A binder for this site on a putative bacteriophage protein from Serratia faces a mixed chemical problem. It must cover strands where nonpolar side chains lie among charged ones, while also fitting a short polar loop and a methionine-containing N-terminal segment. The binder here is an antibody Fv. All structures and effects on binding are computed, not measured.

Target sequence: MSMSNIQLKLKRRCDFADMFVAGAFSKVVATKNDKGRWQLFGLSTAGNMAVFVEKARGDVREWSGLDYLAKFCANIGIEKWEVHARIK

Starting design: VH: EVQLLESGGGLVQPGGSLRLSCAASGFTSDDAIESWVRQAPGKGLEWVSTIGVDGASTYDAESVKGRFTISRDNSKNTLYLQMNSLRAEDTAVYYCAKFDVLKYLTGSYKEAIPWGQGTLVTVSS VL: QSALTQPRSVSGSPGQSVTISCTGTRSDIGGSDGISWYQQHPGKAPKVIIYDVSERPSGVPDRFSGSKSGNTASLTISGLQAEDEADYYCSADDDGKMLFGGGTKVTVL

Predicted structure:
Amino acid sequence: MSMSNIQLKLKRRCDFADMFVAGAFSKVVATKNDKGRWQLFGLSTAGNMAVFVEKARGDVREWSGLDYLAKFCANIGIEKWEVHARIK
Amino acid sequence: EVQLLESGGGLVQPGGSLRLSCAASGFTSDDAIESWVRQAPGKGLEWVSTIGVDGASTYDAESVKGRFTISRDNSKNTLYLQMNSLRAEDTAVYYCAKFDVLKYLTGSYKEAIPWGQGTLVTVSS
Amino acid sequence: QSALTQPRSVSGSPGQSVTISCTGTRSDIGGSDGISWYQQHPGKAPKVIIYDVSERPSGVPDRFSGSKSGNTASLTISGLQAEDEADYYCSADDDGKMLFGGGTKVTVL
Repeated sequence: MSMSNIQLKLKRRCDFADMFVAGAFSKVVATKNDKGRWQLFGLSTAGNMAVFVEKARGDVREWSGLDYLAKFCANIGIEKWEVHARIK
Repeated sequence: EVQLLESGGGLVQPGGSLRLSCAASGFTSDDAIESWVRQAPGKGLEWVSTIGVDGASTYDAESVKGRFTISRDNSKNTLYLQMNSLRAEDTAVYYCAKFDVLKYLTGSYKEAIPWGQGTLVTVSS
Repeated sequence: QSALTQPRSVSGSPGQSVTISCTGTRSDIGGSDGISWYQQHPGKAPKVIIYDVSERPSGVPDRFSGSKSGNTASLTISGLQAEDEADYYCSADDDGKMLFGGGTKVTVL
């Protein structure tokens, strides 16, 4: 944790998709929060910024199932993404 | 068990070159930020260089910029530091350190990757 | 000069508390939570004992605690024990550059 300050940013669907198309992310990751709901973020190429998909101003968008998240990814052209389910 | 092992240190004359390696075992991540940190005898810790998760974004301390090049080979799970135009003030134990950004962002991450024991570089006439 | 300012030494008796300060600027300590503390015993590699201002990695006793106020981060060691005698370094990130303090020797009397 001593190596960098990870910046967390929120972007609405269109801006998130624009960043993906522009090559801003080294990967796109689905992770499960403490409530058991899925969130999606793009990790910057250097790894010092993570961009979460925003639902509303200030709120991270959540999905109740991976099939819904897969549809979201497909609709914006994301063909490869990772699932990390190890959340305590 | 996760381990980092630095190697490639030794005695070299001013103006010479060395390449340091940091081999990781028990740990594989393409999503780590990786750094070299050095410590001159009897002195404090000094950051040297960092490579981002893309393996291309690099950050160098001003004291080594243009002389040292950090790189990594994910297929060998190994971090490198190419040191050129060495000076007496580069004499230090060199440590590698890795930060798994993805585990940090996706889990209740409570583990730190231990630093290795370091490799000694001595620059002396 | 070190980018972050720490006292050269602090001391305490067994069972007491000591606090080590780490002062920087708005661009590193004040504006970022990427602040860590390292413990280094003689002849050993540094070990991370605090990250993100106040978080402890697994295996680090809860008598180690971290905080920050303004441009100063603090490490507190409560219930001081003989094995806590070591050098302690703070670190911060400033726009991808990793900064270290000059180190503080903790002596257990």

Heavy- and light-chain residues carry the prefixes H: and L: and are numbered sequentially along each chain, not by an antibody scheme. Residues without a prefix belong to the target. Each variant is built on and compared with the baseline, the best design so far.

In the starting model, CDR-H3 lies across the strands and reaches the N-terminal segment, which the light chain also touches. CDR-H2 meets the loop from Thr45 to Asn48, and CDR-H1 forms a salt bridge with Lys27.

## Variant 1

With H:Gly52 to Leu and H:Val101 to Thr, the Fv is predicted to be a far poorer binder than the baseline. No reliable complex emerges. H:Gly52 in CDR-H2 only grazes Ala46 and may have little room for a side chain. H:Val101 in CDR-H3 rests against Ile6 and Leu43, where threonine would bring a hydroxyl into nonpolar surroundings. Either change could be responsible.

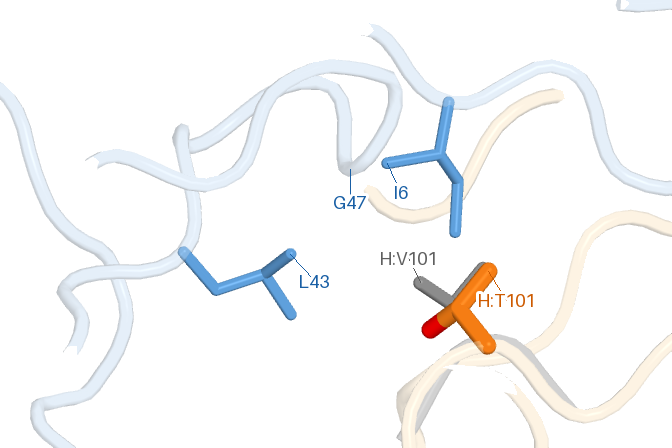
H:Val101 to Thr near Ile6, Leu43 and Gly47, with the old side chain gray, the new one orange and target residues blue. In every panel, a dashed line is a polar contact in that particular model; the text follows the consensus of the predictions, so the two can differ.

## Variant 2

The predicted effect of H:Asp31 to Tyr, H:Phe99 to Tyr and H:Tyr104 to Arg is strongly negative, and the binding mode becomes uncertain. Replacing H:Asp31 removes the charge that pairs with Lys27. In CDR-H3, H:Phe99 contacts Met1, Met3 and Ile6, while H:Tyr104 contacts Met1 and Ile6. An added hydroxyl or positive charge plausibly suits these hydrophobic partners poorly.

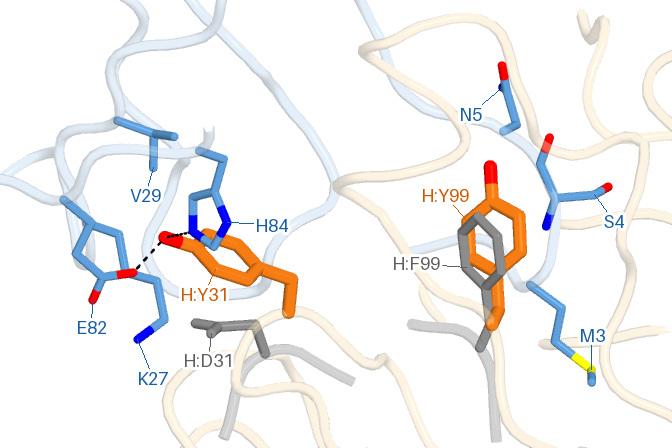
H:Phe99 to Tyr and H:Asp31 to Tyr, shown with Met3, Lys27, Val29 and His84.

## Variant 3

Relative to the baseline, a design with H:Tyr104 to Pro and L:Ser91 to Pro is expected to bind far worse. It cannot be placed reliably on the target. Proline removes the aromatic ring lying against Met1 and Ile6. L:Ser91 in CDR-L3 has no persistent target contact, but proline at either site removes a backbone NH and could distort the local fold.

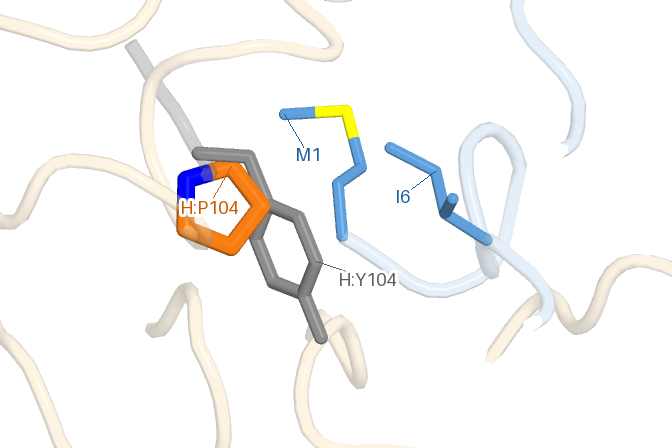
H:Tyr104 to Pro beside Met1 and Ile6.

## Variant 4

H:Gly52 to Arg, H:Leu102 to Pro and L:Asp33 to Asn give a far poorer predicted binder, with no well-defined complex. H:Leu102 covers Val29, Phe41 and His84 on the strands, a patch that the shorter, constrained proline may fail to fill. Arginine again puts bulk at H:Gly52, close to Ala46. L:Asp33 in CDR-L1 makes no lasting target contact.

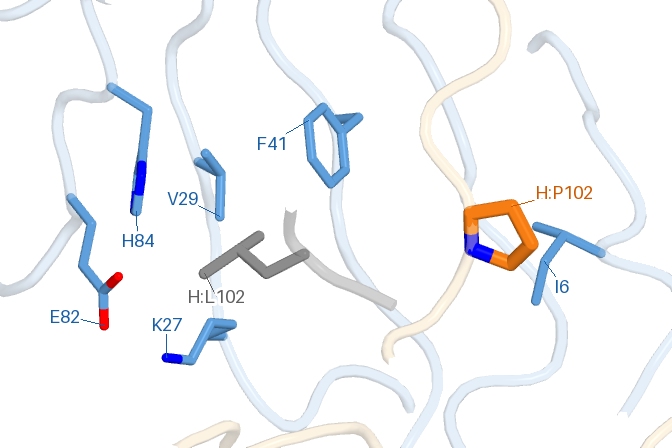
H:Leu102 to Pro, superposed on the baseline pose, with Val29, Phe41 and His84.

## Variant 5

The computed effect of H:Asp54 to Ile and L:Asp52 to Arg is strongly negative. The model finds no convincing arrangement. H:Asp54 sits against Thr45 and hydrogen-bonds to it backbone to backbone. That bond needs no particular side chain, but a β-branched residue might disfavor the CDR-H2 turn that presents it. The CDR-L2 change reverses a charge at a position without steady target contact.

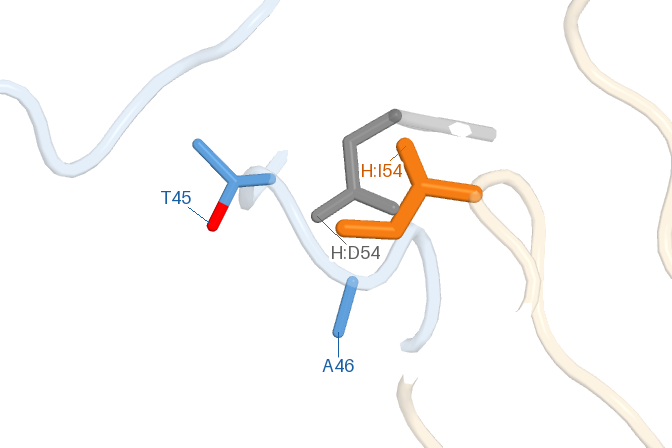
H:Asp54 to Ile beside Thr45 and Ala46.

## Variant 6

Compared with the baseline, H:Asp31 to Arg with H:Ser108 to Ala is predicted to bind worse. The salt bridge disappears, and the arginine only brushes Lys27 and His84. The Fv shifts, and L:Asp93 loses contact with Asn5. Since H:108 has no stable target contact in either form, placing a positive charge beside Lys27 is the likelier cause.

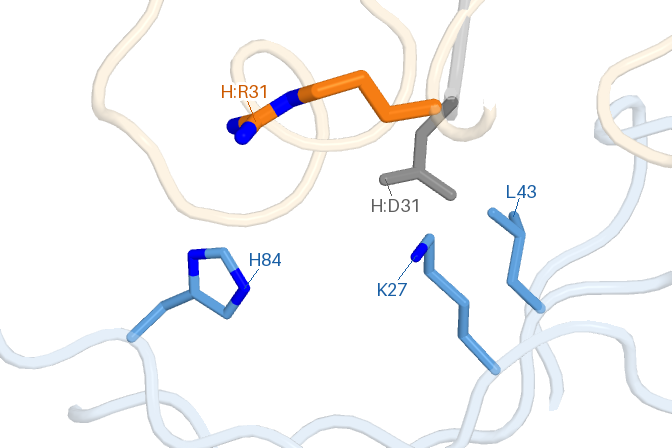
H:Asp31 to Arg with Lys27, Leu43 and His84.

## Variant 7

With H:Ile33 to Tyr and H:Leu102 to Asn, the Fv is predicted to be a far poorer binder and has no dependable placement. H:Ile33 in CDR-H1 lies against Gly47, where a ring may be too large. Asparagine is close to leucine in size, but its amide is a poor chemical match for Val29 and Phe41.

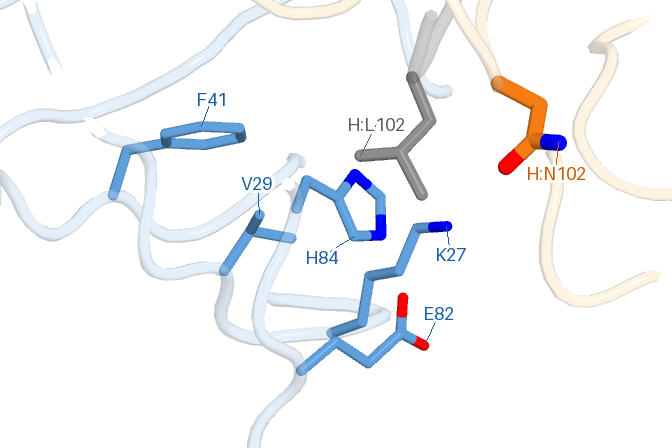
H:Leu102 to Asn with Lys27, Val29, Phe41 and His84.

## Variant 8

The modelled effect of H:Val53 to Tyr, H:Ser108 to Phe and L:Ser36 to Leu is negative. The tyrosine contacts Leu43, Ser44 and Gly47 and hydrogen-bonds to the backbone of Ser44, Gly47 and Met49. H:Phe108 newly reaches Ala85, Arg86 and Ile87, and L:Leu36 grazes Ser4. H:Ile33 and L:Asp93 also gain N-terminal contacts.

However, the backbone bond from H:53 to Ala46 is lost, as is the packing of H:Val101 on Leu43. The original fit may be worth more than the added contacts.

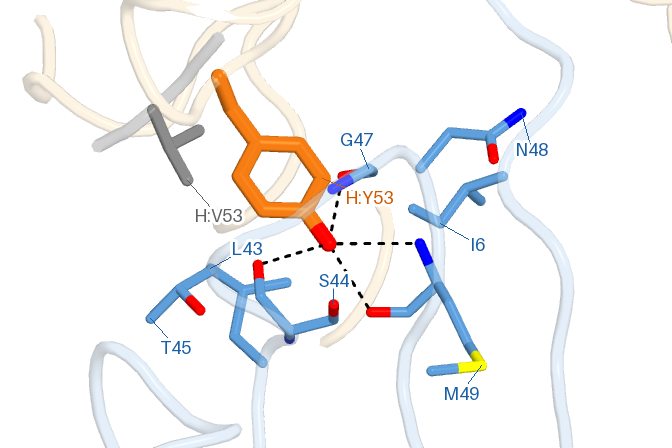
H:Val53 to Tyr with Leu43, Ser44, Gly47 and Met49.

## Variant 9

Relative to the baseline, the combination of H:Asp54 to Thr, H:Tyr104 to Arg and H:Ser108 to Phe is expected to bind far worse. Its position on the target is unresolved. Threonine brings β-branching to the turn beside Thr45, and arginine again replaces the ring against Met1 and Ile6. H:Phe108 allows a defined complex in variant 8, so the other two changes are more suspect.

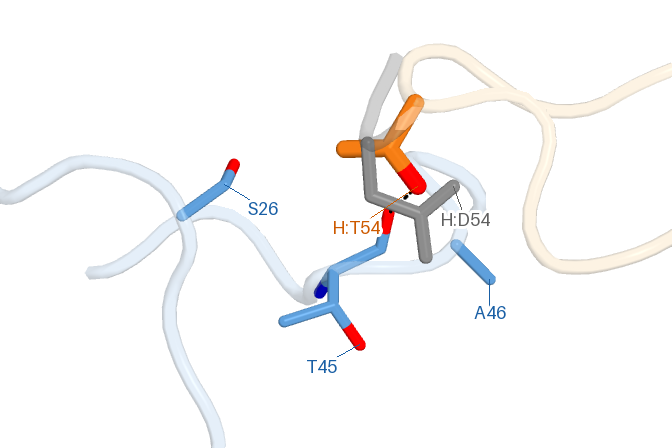
H:Asp54 to Thr with Ser26, Thr45 and Ala46.

## Variant 10

H:Ser57 to Ala and H:Leu102 to Pro yield a far poorer predicted binder, without a credible complex. Alanine removes only a hydroxyl from the CDR-H2 residue touching Ala46. Proline is the more drastic change, and its recurrence suggests that Val29, Phe41 and His84 need the leucine, although no variant tests this alone.

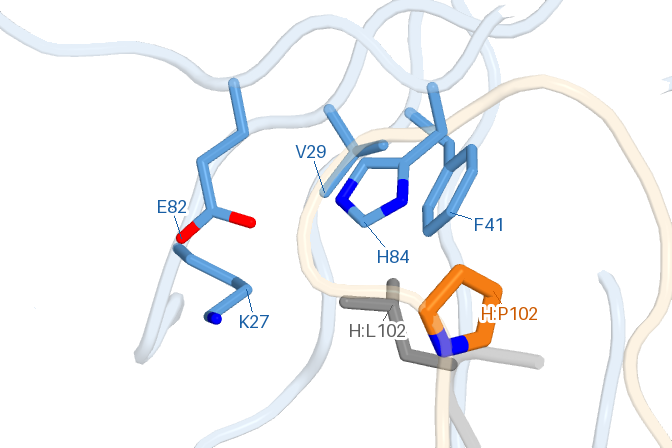
H:Leu102 to Pro, overlaid on the baseline pose, near Val29, Phe41 and His84.

## Variant 11

The predicted effect of L:Asp33 to Asn and L:Gly96 to Phe is positive, and this variant becomes the baseline. Neither original residue holds a steady target contact. The phenylalanine in CDR-L3 now lies against Ala46 and Asn48, neighboring L:Asp95 gains a hydrogen bond to Asn48, and L:Asn33 lightly touches Ser2 and Asn5. Covering the target loop with a large nonpolar side chain is a plausible source of the gain, though the substitutions are not separated.

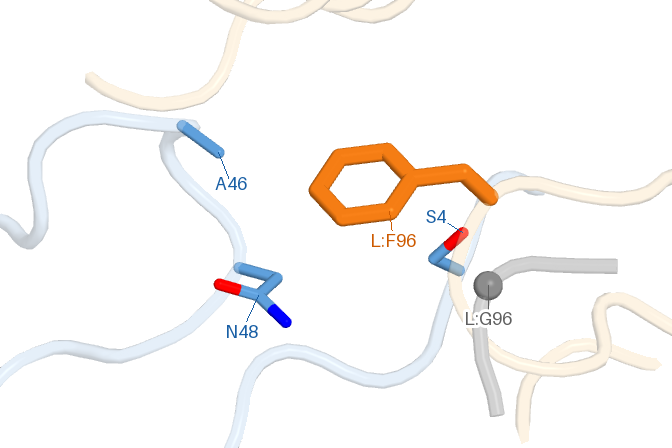
L:Gly96 to Phe with Ser4, Ala46 and Asn48.

## Variant 12

Against the new baseline, a design with H:Ile33 to Val, H:Thr106 to Ser and L:Asp95 to Arg is predicted to bind far worse. H:Thr106 in CDR-H3 packs against Thr31, Phe41 and His84. Serine, lacking the methyl, loses Phe41 and only skims Thr31, His84 and Arg86. L:Arg95 gives up the hydrogen bond to Asn48 for glancing contacts with Asn5 and Gln7. H:Val33 gains packing on Met3, apparently too little to compensate.

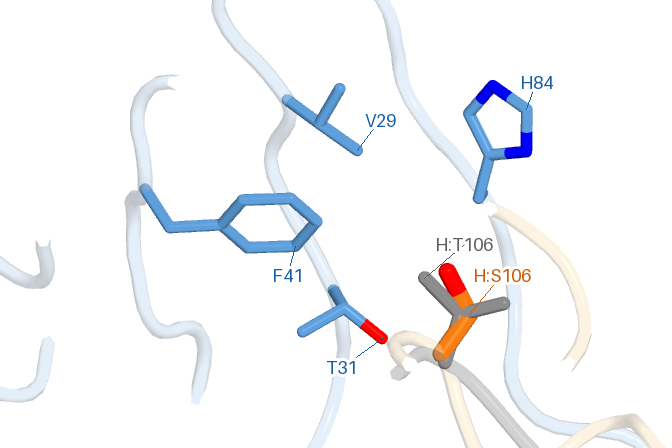
H:Thr106 to Ser with Val29, Thr31, Phe41 and His84.

## Variant 13

With H:Asp54 to Gly and L:Gly34 to His, the Fv is predicted to be a far poorer binder, and no trustworthy complex forms. Glycine removes the side chain against Thr45 and may loosen the turn, so branching cannot be the whole explanation at H:54. L:Gly34 in CDR-L1 sits just beside Ser2 and Asn5, which histidine could crowd.

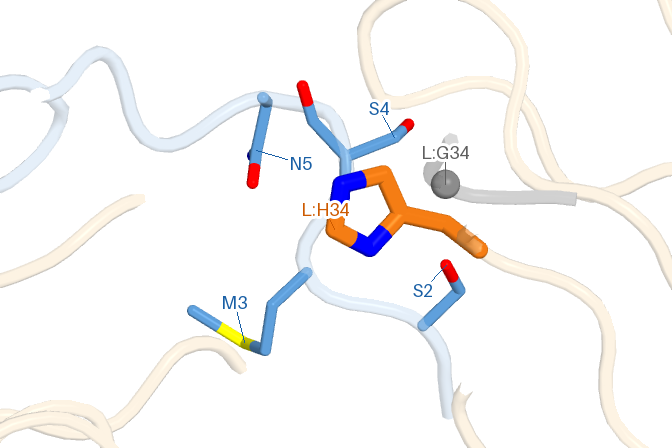
L:Gly34 to His beside Ser2, Met3, Ser4 and Asn5.

## Variant 14

The computed effect of H:Val53 to Ile, L:Asp93 to Asn and L:Asp94 to Thr is positive, and all three are carried forward. Isoleucine keeps the backbone bond to Ala46 and extends its packing from Ala46 and Gly47 to Leu43 and Thr45. In CDR-L3, L:Asn93 still contacts Met3, hydrogen-bonds to the Ser2 backbone and adds a bond to Asn5 through its own backbone. L:Thr94 grazes Asn5, while L:Asp95 loses its bond to Asn48. Fuller packing and a better polar fit may both contribute.

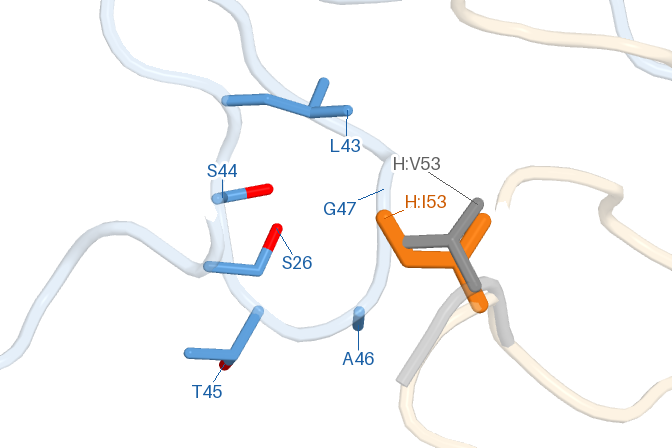
H:Val53 to Ile with Leu43, Thr45, Ala46 and Gly47.

## Variant 15

Relative to the baseline, H:Ile53 to Val with L:Asp52 to Arg is expected to bind worse. Valine retains the Ala46 bond but no longer reaches Leu43 or Thr45. L:Asp52, which hydrogen-bonds to Ser4 in this baseline, gives way to an arginine that merely brushes Met3. H:Tyr104 also loses Ser4. The result is consistent with a preference for isoleucine, but the charge reversal could equally explain it.

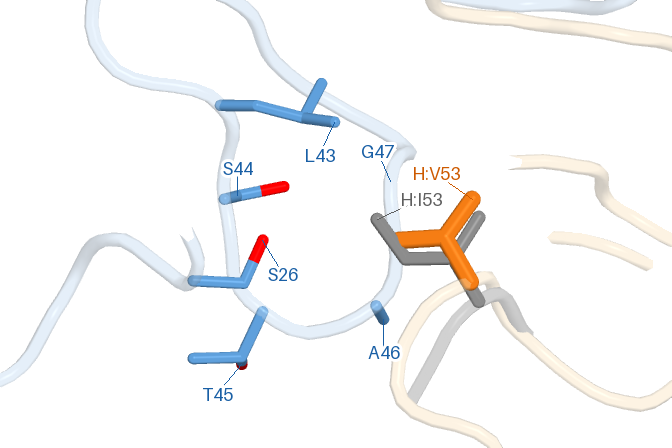
H:Ile53 to Val with Leu43, Thr45, Ala46 and Gly47.

## Variant 16

H:Lys110 to Glu and L:Phe96 to Met give a binder predicted to be on par with the baseline, and neither is kept. H:110 in CDR-H3 has no lasting target contact with either charge. Methionine covers Ala46 and Asn48 as phenylalanine does, though H:Ile53 loses contact with Thr45. Nonpolar bulk, aromatic or not, appears sufficient at L:96.

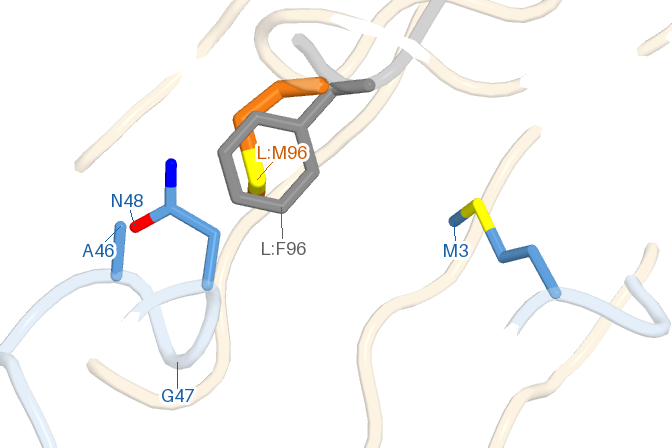
L:Phe96 to Met with Ala46, Gly47 and Asn48.

## Variant 17

The modelled effect of H:Thr28 to Asn and H:Ser57 to Thr is positive, making this variant the baseline. H:Ser57 has only a marginal contact with Ala46 by this stage, and threonine, with its extra methyl, packs against it. H:Ile33 regains Gly47 and L:Val48 reaches Met1, while H:Leu102 loses Phe41 and H:Tyr104 loses Ser4. The closer fit at Ala46 may account for the gain. H:28 in CDR-H1 has no steady target contact before or after, so contacts do not reveal its role.

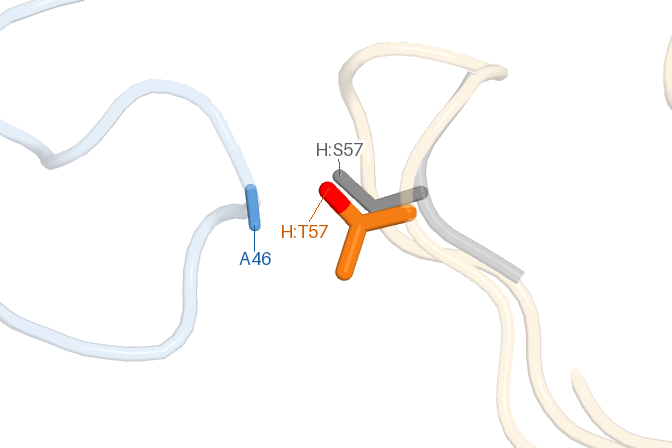
H:Ser57 to Thr beside Ala46.

## Variant 18

Compared with the baseline, a design with H:Asp54 to His, H:Gly107 to Thr and L:Phe96 to Ser is predicted to bind far worse. Histidine contacts and hydrogen-bonds to Ser26, giving up the backbone bond to Thr45 and the packing on Thr45 and Ala46. L:Ser96 no longer holds Ala46 or Asn48, and H:107 in CDR-H3 only grazes Arg86 in either form. H:Ile53 loses its packing on Ala46, H:Phe99 on Met3 and H:Leu102 on Lys27. Both chains thus loosen their grip on the target loop, which probably explains much of the drop.

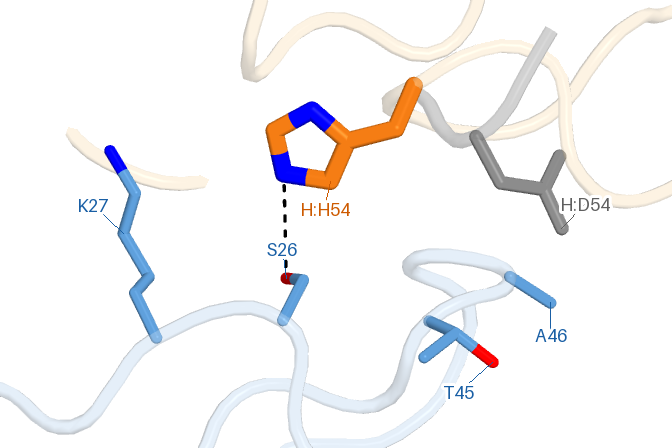
H:Asp54 to His with Ser26, Lys27, Thr45 and Ala46.

## Final design and site preferences

The best design is variant 17, which is predicted to bind far better than the start and has a confidently modelled interface. It carries H:Asn28, H:Ile53, H:Thr57, L:Asn33, L:Asn93, L:Thr94 and L:Phe96.

Final sequence: VH: EVQLLESGGGLVQPGGSLRLSCAASGFNSDDAIESWVRQAPGKGLEWVSTIGIDGATTYDAESVKGRFTISRDNSKNTLYLQMNSLRAEDTAVYYCAKFDVLKYLTGSYKEAIPWGQGTLVTVSS VL: QSALTQPRSVSGSPGQSVTISCTGTRSDIGGSNGISWYQQHPGKAPKVIIYDVSERPSGVPDRFSGSKSGNTASLTISGLQAEDEADYYCSANTDFKMLFGGGTKVTVL

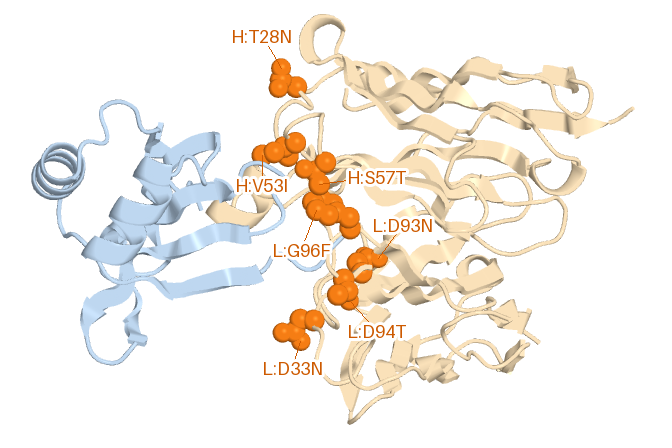
The final complex, with the target pale blue, the binder pale orange and side chains that differ from the start as orange spheres.

Because substitutions always come in groups, preferences at single positions are inferences. On the strands, the predictions favor keeping H:Asp31 opposite Lys27, with largely nonpolar packing from H:Leu102, H:Leu105 and H:Thr106 across Val29, Thr31, Phe41, Ala50 and His84. At the N-terminal segment, they favor hydrophobic H:Phe99, H:Val101 and H:Tyr104 around Met3 and Ile6, with polar L:Asn93 and L:Asp95 hydrogen-bonding to Asn5, Ser4 and nearby Asn48.

The predicted gains cluster around the loop from Thr45 to Asn48. It is best served by H:Ile53 and H:Asp54 making backbone bonds to Ala46 and Thr45, a threonine at H:57 against Ala46, and phenylalanine or methionine at L:96 over Ala46 and Asn48.

The predictions argue against replacing H:Asp54, adding bulk at H:Gly52 or L:Gly34, facing Lys27 with a positive charge, and putting proline or more polar side chains into the hydrophobic contacts of CDR-H3. They favor extra packing that leaves the existing backbone hydrogen bonds intact.